# Minibinder variants against a variable surface protein from Aconoidasida

The starting design was a helical minibinder of 76 residues, modelled against a variable surface protein from Aconoidasida, possibly a single domain of it.

Target sequence: MIIKTYNFHFIKKNYAHKFASPDCPNLINIKKVIYEKLKPICFHIKQDYTMGHHVHDMHFYGILCSPLFENKSYKDMNTIVEKLMSEINLAGRVKLHCQPPSRFNKMKKHVRWRWNLEK

Starting design: SQEEREEVHYLYEIAETNLTDFVFAKVQGDASKEELERMRRKIMRKIEEAERYARKYGLEEALREIDELKELLAEV

A model of the two together, with the target as the first chain:
Amino acid sequence: MIIKTYNFHFIKKNYAHKFASPDCPNLINIKKVIYEKLKPICFHIKQDYTMGHHVHDMHFYGILCSPLFENKSYKDMNTIVEKLMSEINLAGRVKLHCQPPSRFNKMKKHVRWRWNLEK
Amino acid sequence: SQEEREEVHYLYEIAETNLTDFVFAKVQGDASKEELERMRRKIMRKIEEAERYARKYGLEEALREIDELKELLAEV
């Protein structure tokens, strides 16, 4: 575990990831819609730190693997996600790397598991 | 201090995000060689920045995590 103030909040972030924290209503809505509509086998999402250190619950970055993405272009996958995010008033605020299961297992080992993927 | 650890973590998270973007760009195959090189340089700059601050603050665990990112980048 990394040496950050948020290491104590690592457990809190895990709750927000699975059960949604009350102080992150947009993250709650993203998780609800993604799990409901896309039934992901892997979904990791966190604050997009490239958009600012203390800009909470505003911009999101993550990885999304869904069986519903098989046989779709990356453009089509991204269009699906952007439409869903637009429906909850979060257009342009959620960046997800979309993958079908057939491609996903080849790449996940190259990404740090603690933030993106389980090992 | 707590503030120092938080600052290094912020830089680390940016570097990790840039590395993740790079991994997916390589897998998807849409990026030119020039774009991939630009992305690699961007990762390296942020890693170097995070490393400088971690050394300045004596944050040994952060330095180990940053070294891990360097290893991941070398594999890609």
């Amino acid at each position: 575990m990394i040496i950050k103030t948020y290491n104590f909040h690592f457990i809190k972030k895990n709750y927000a990831h699975k059960f949604a924290s009350p102080d992150c209503p947009n993250l709650i809505n993203i998780k609800k819609v993604i799990y409901e509509k896309l039934k992901p086998i892997c979904f990791h999402i966190k604050q997009d730190y490239t958009m600012g250190h203390h800009v909470h619950d505003m911009h999101f970055y993550g990885i999304l693997c869904s069986p519903l993405f098989e046989n779709k272009s990356y453009k089509d996958m991204n269009t699906i996600v952007e439409k869903l995010m637009s429906e909850i008033n979060l257009a342009g605020r959620v960046k997800l790397h979309c993958q079908p299961p057939s491609r996903f297992n080849k790449m996940k080992k190259h990404v740090r598991w603690r933030w993106n993927l389980e090992k | 201090s707590q503030e120092e650890r938080e600052e290094v973590h912020y830089l680390y998270e940016i570097a990790e995000t840039n590395l993740t973007d790079f991994v997916f760009a390589k897998v998807q195959g849409d990026a030119s060689k020039e774009e991939l090189e630009r992305m690699r340089r961007k990762i390296m700059r942020k890693i170097e920045e995070a490393e400088r601050y971690a050394r300045k603050y004596g944050l040994e665990e952060a330095l180990r995590e940053i070294d891990e990112l360097k290893e991941l980048l070398a594999e890609v």

The binder's first helix lay across the target, running from target Tyr49 over the strand residues Tyr61 and His97 to Met107. Its third helix met the target loop around Arg112. All structures and outcomes were computed, and none was confirmed by experiment. Each design was made from the best design so far, and its mutations were carried forward only if it came out ahead.

## The third helix and the target loop

The first design had leucine in place of Glu68 and glutamine in place of Leu72. Both original residues met target Arg112, the glutamate through a salt bridge. Predicted affinity increased, and both mutations were kept. The binder shifted, leaving Leu68 without a steady partner and Gln72 just brushing the target, so the contacts did not explain the gain.

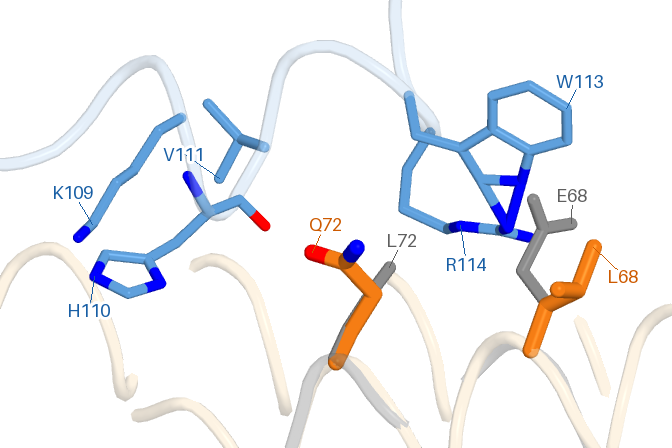
Leu68 and Gln72 near target His110, Val111 and Trp113, with old side chains gray, new ones orange and target residues blue. The close-ups each come from a single predicted structure, whose polar contacts are dashed; the description keeps to bonds found in a majority of the models.

## The first helix beside target Tyr49 and Tyr61

Glutamate in place of His9, which grazed target Tyr49, was paired with tryptophan in place of Glu61, a third-helix residue without a stable contact. This design came out behind in the prediction. The pose moved, but neither new residue engaged the target, leaving the cause unclear.

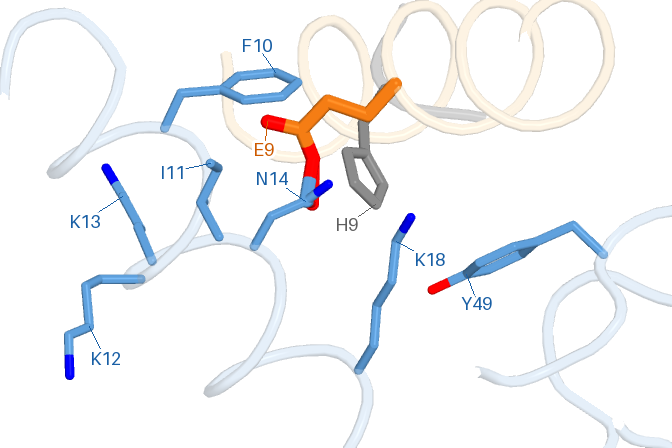
Glutamate in place of His9, with target Lys12, Lys18 and Tyr49.

Next came isoleucine in place of Arg5, which had no steady partner, and phenylalanine in place of Thr17, which rested on target Thr50 and Tyr61. Predicted affinity decreased. Ile5 reached target Phe10, and Phe17 added contacts with target Lys46 and Asp48. A bulky ring beside these charged residues may have forced the accompanying change of pose.

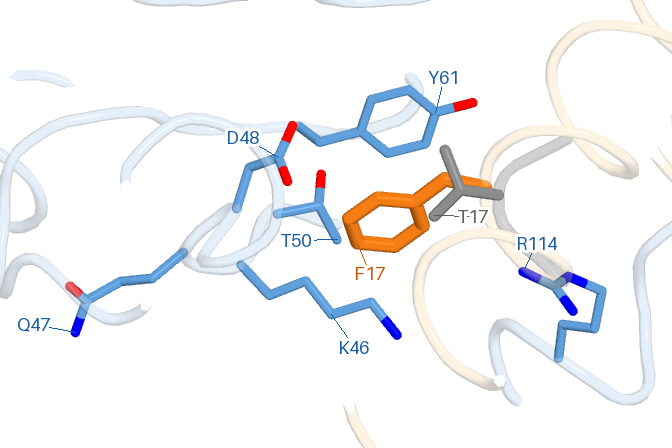
Phenylalanine in place of Thr17, with target Lys46, Asp48, Thr50 and Tyr61.

Valine in place of Ile14 shortened a side chain that lay against target Tyr49. The prediction was essentially unchanged, and isoleucine stayed. Val14 touched target Tyr49 and Thr50, suggesting that a smaller branched hydrocarbon could do the same job.

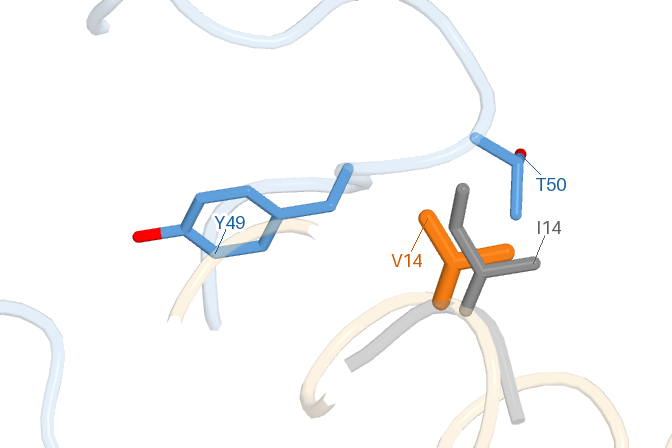
Valine in place of Ile14, with target Tyr49 and Thr50.

Tryptophan in place of Glu6 accompanied histidine in place of Asp21. Glu6 had no regular partner, whereas Asp21 hydrogen-bonded to target Tyr61 and His97 and formed a salt bridge with target Lys95. Predicted affinity decreased sharply, and the binder could not be placed reliably. Losing the carboxylate from this polar network was a likely cause.

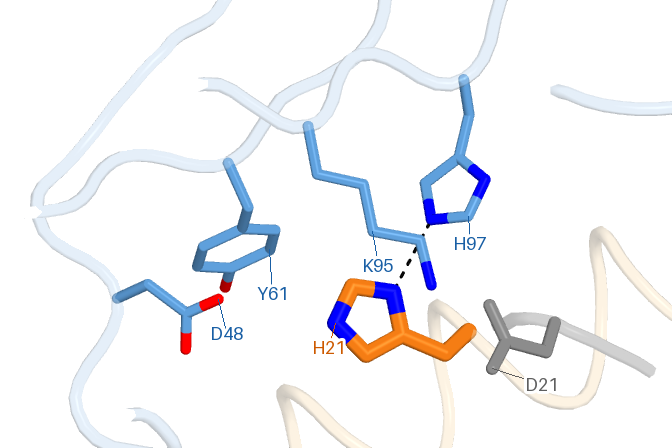
Histidine in place of Asp21, with target Tyr61, Lys95 and His97.

The same positions then received serine in place of Glu6 and tyrosine in place of the salt-bridging Asp21. This design also came out far behind in the prediction, with no dependable pose. Like histidine, tyrosine probably could not stand in for a compact, negatively charged group.

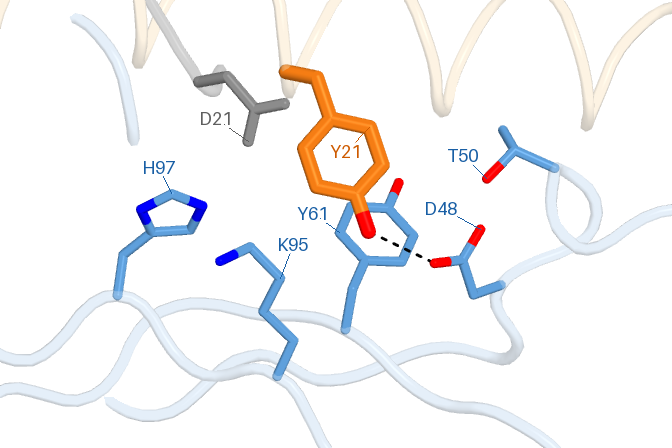
Tyrosine in place of Asp21, with target Tyr61, Lys95 and His97.

Another design combined asparagine in place of His9, at the edge of target Tyr49, with valine in place of Thr17, against target Thr50 and Tyr61. Predicted affinity decreased. In a shifted pose, Asn9 grazed target Arg114, while Val17 kept the backbone hydrogen bond to target Tyr61 but lost Thr50. Together with the phenylalanine variant, this hinted that position 17 suited a small polar residue, though neither mutation was tested alone.

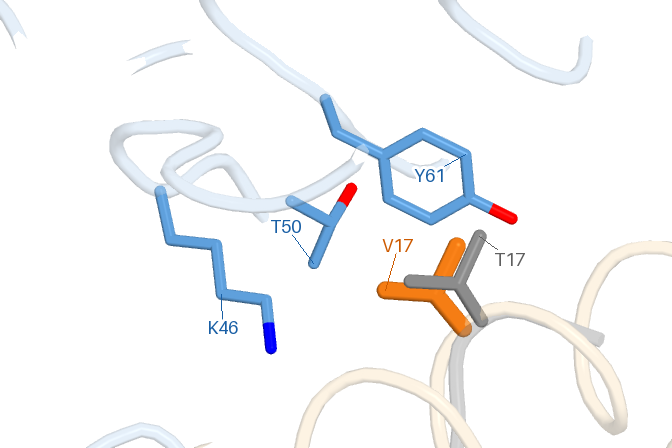
Valine in place of Thr17, with target Lys46, Thr50 and Tyr61.

## The first helix beside target Met107 and the strands

Glutamine in place of Val27 altered a residue that touched target Lys106 and Met107 and made a backbone hydrogen bond with target Arg103. The design came out ahead in the prediction and became the best design so far. Gln27 hydrogen-bonded to target Gln99 and the Arg103 backbone while still touching Met107. Its longer, polar side chain may have helped reseat the binder, whose His9, Tyr12 and Thr20 gained contacts with the target loop.

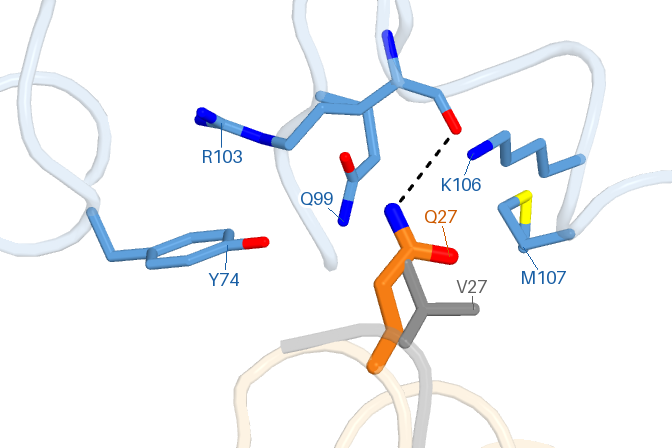
Glutamine in place of Val27, with target Gln99, Arg103 and Met107.

Isoleucine in place of Glu13 came with methionine in place of Thr20. Glu13 had formed a salt bridge with target Lys46, and Thr20 had nestled among target Tyr61, Ile63 and Val111, hydrogen-bonded to target Trp113. A large decrease in predicted affinity followed, and the pose was uncertain. The lost charge pair, crowding at position 20, or both could have been responsible.

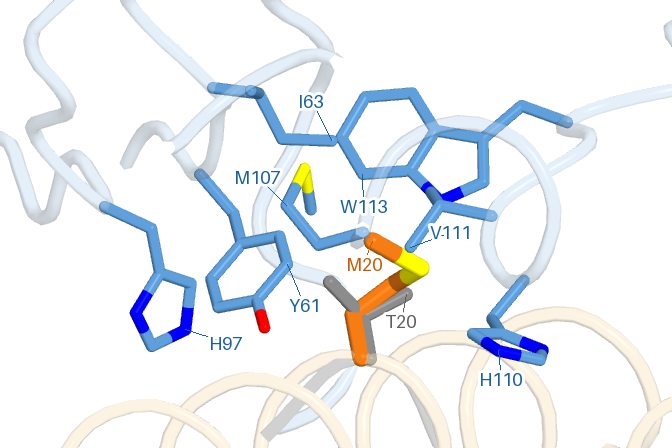
Methionine in place of Thr20, overlaid on the earlier pose with target Tyr61, Ile63, Val111 and Trp113.

The next design had glutamine in place of both Phe24 and Glu65. The ring had lain against target Ile63, His97, Gln99 and Met107, and the glutamate had met target Arg114 and Trp115. It came out far behind in the prediction. Gln24 hydrogen-bonded to target Gln99 and the Cys98 backbone but lost Ile63 and Met107, while Gln65 disengaged. The new polar bonds apparently could not offset the lost packing and salt bridge.

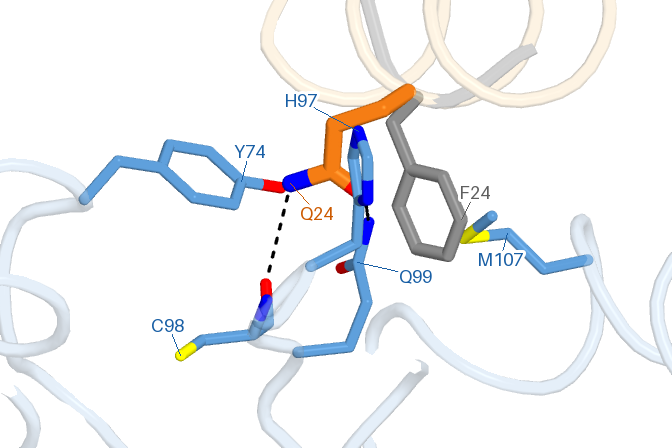
Glutamine in place of Phe24, with target His97, Cys98 and Gln99.

## Both ends of the interface

Leucine in place of Tyr10, which contacted target Tyr49 and His53, was combined with serine in place of Glu75, which paired with target Arg112. Predicted affinity decreased steeply. Leu10 retained only target Tyr49, the salt bridge disappeared, and binder His9 and Tyr12 lost their loop contacts as the pose moved. Either mutation might have caused this.

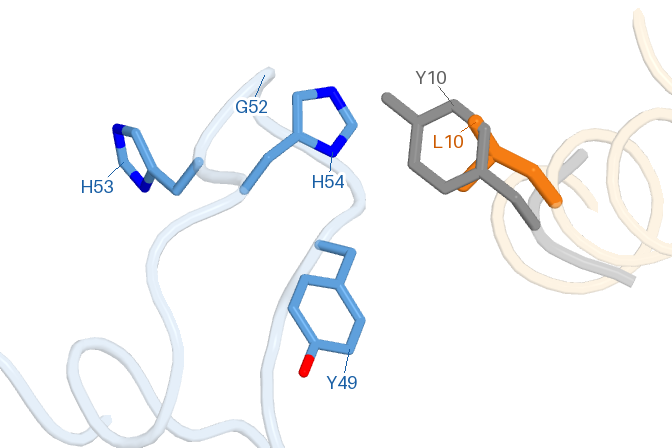
Leucine in place of Tyr10, with target Tyr49 and His53.

Leucine in place of Phe24, which spanned target Ile63 and Met107, came with phenylalanine in place of Leu68, which touched target Arg114. The prediction put this design behind. Phe68 added target Arg112, but Leu24 no longer reached target Ile63, suggesting that size mattered at position 24 as well as hydrophobicity.

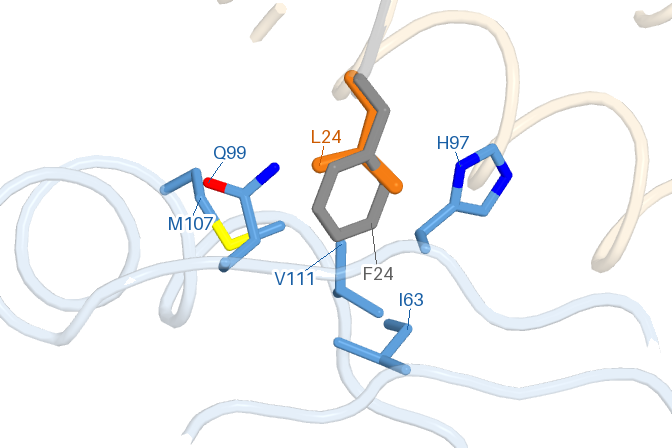
Leucine in place of Phe24, with target Ile63, His97 and Met107.

Arginine in place of Tyr10 and leucine in place of Gln27 replaced the ring beside target Tyr49 and His53 and the amide bonded to target Gln99. Predicted affinity held about level, and neither mutation was kept. Arg10 lay on target Tyr49, and Leu27 on target Lys106 and Met107. Both may have been tolerated, or their effects may have cancelled.

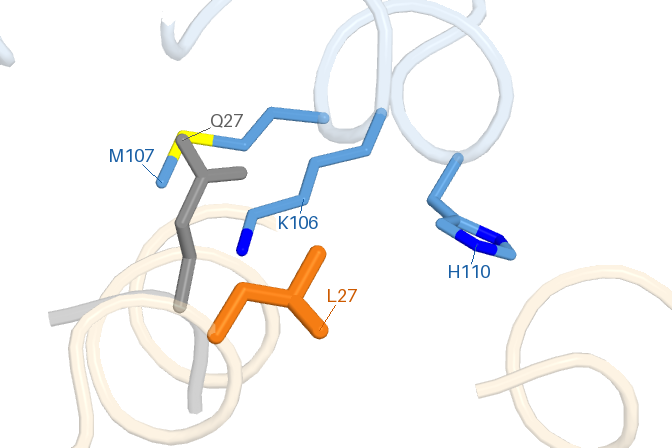
Leucine in place of Gln27, with target Lys106, Met107 and His110.

Histidine in place of Tyr10 changed that same ring alone. Predicted affinity decreased. His10 touched target Tyr49 but not His53, and binder Ile14 lost its contact with target Tyr49. The smaller ring may have covered this patch less well, although the arginine design had lost the His53 contact without a net penalty.

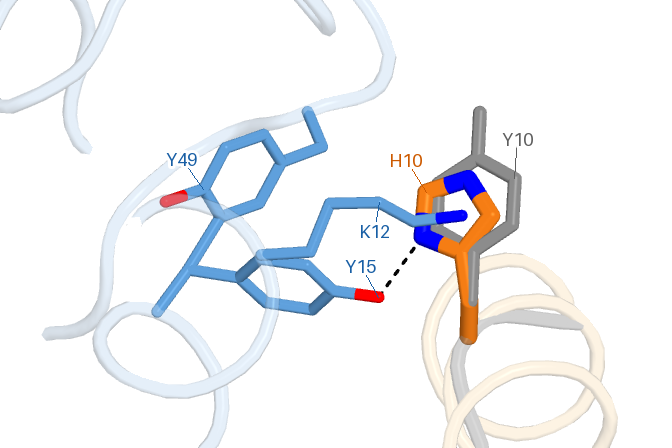
Histidine in place of Tyr10, with target Lys12, Tyr15 and Tyr49.

## The contact face of the first helix

Asparagine in place of Phe24 and leucine in place of Glu65 removed the ring over target Ile63 and Met107 and the salt bridge to target Arg114. The design fell far behind in the prediction and had no reliable pose. This again suggested a need for a large nonpolar residue at position 24, though losing Glu65 may have contributed.

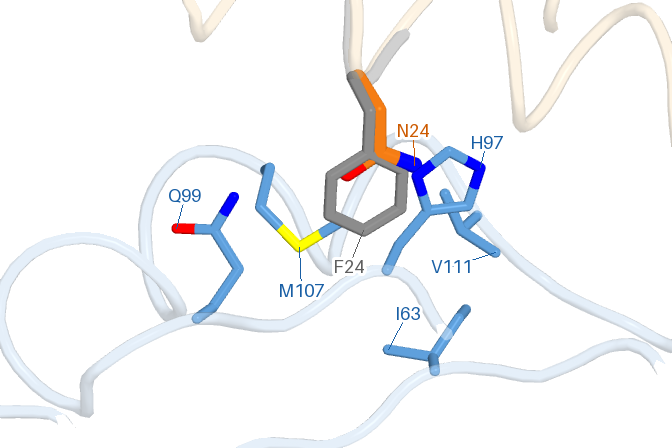
Asparagine in place of Phe24, overlaid on the earlier pose with target Ile63, His97 and Met107.

Threonine in place of Ile14, the neighbor of target Tyr49, was a single mutation. Predicted affinity decreased greatly. Thr14 only skimmed target Tyr49 and Thr50. Because the similarly sized valine had been tolerated, the polar hydroxyl was the likelier problem.

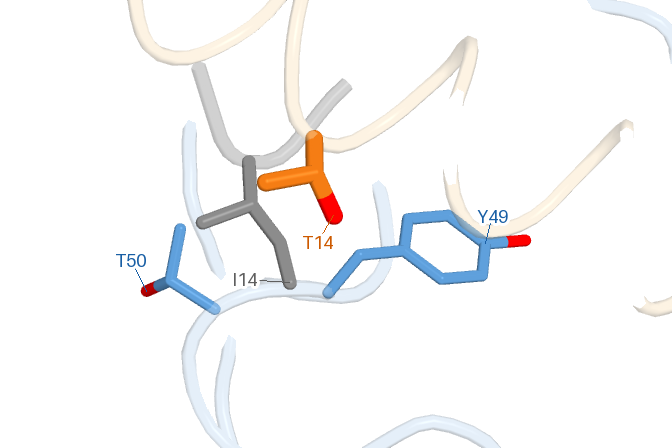
Threonine in place of Ile14, with target Tyr49 and Thr50.

Threonine in place of Tyr12, which leaned on target Trp115, was joined by glutamine in place of Asp21, the partner of target Tyr61, Lys95 and His97. The pair came out far behind in the prediction. Thr12 made no lasting contact, and Gln21 stayed on target Tyr61 but lost the salt bridge and side-chain hydrogen bonds. Every replacement of Asp21 thus pointed to its carboxylate, although each came with a second mutation.

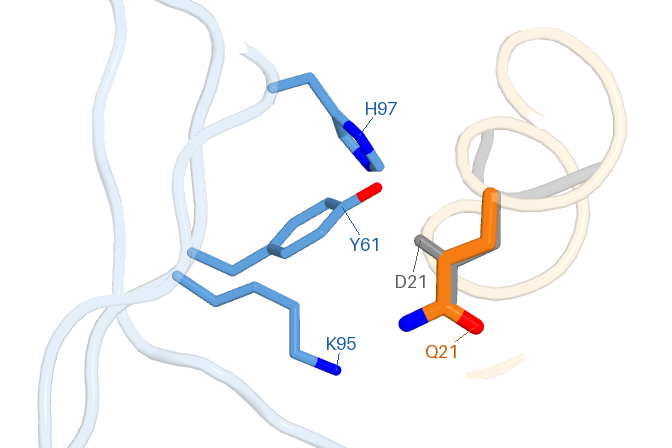
Glutamine in place of Asp21, with target Tyr61, Lys95 and His97.

Phenylalanine in place of Gln27, which engaged target Gln99, Arg103 and Met107, came with glutamate in place of Asp30, a loop residue without a steady contact. Predicted affinity increased, and both were kept. Phe27 rested against target Lys106, Met107 and His110, binder Gln28 took up a hydrogen bond to target Gln99, and Glu30 remained free. Broader packing by the ring was a plausible reason, but the mutations were not separated.

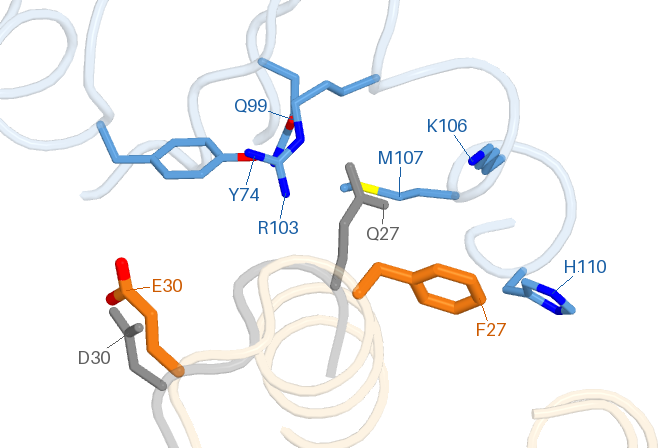
Phenylalanine in place of Gln27 and glutamate in place of Asp30, with target Gln99, Lys106, Met107 and His110.

## The whole interface

This last design was the best overall and came out far ahead of the start in the prediction. It carried Phe27, Glu30, Leu68 and Gln72, and its interface was modelled with confidence.

Final design: SQEEREEVHYLYEIAETNLTDFVFAKFQGEASKEELERMRRKIMRKIEEAERYARKYGLEEALREIDLLKEQLAEV

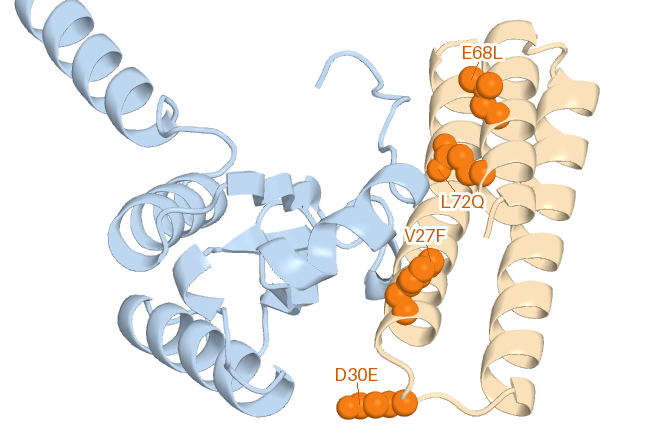
The final complex, with the target pale blue, the binder pale orange and side chains that differ from the start as orange spheres.

The predictions favored a first helix with a polar center and hydrophobic flanks. At the center, they favored aspartate at position 21 for target Tyr61, Lys95 and His97, probably supported by threonines at 17 and 20 and by glutamate at 13 for target Lys46. On one flank, target Tyr49 was best served by isoleucine or valine at 14 and tyrosine, or possibly arginine, at 10. On the other, phenylalanines at 24 and 27 covered the surface around target Met107, with position 27 the more tolerant. On the third helix, Leu68 and Gln72 were favored as a pair beside the target loop. The predictions argued against a polar residue at 14 and, from paired mutations only, against replacing Asp21, shrinking Phe24, enlarging 17 or 20, or removing the glutamates at 65 and 75.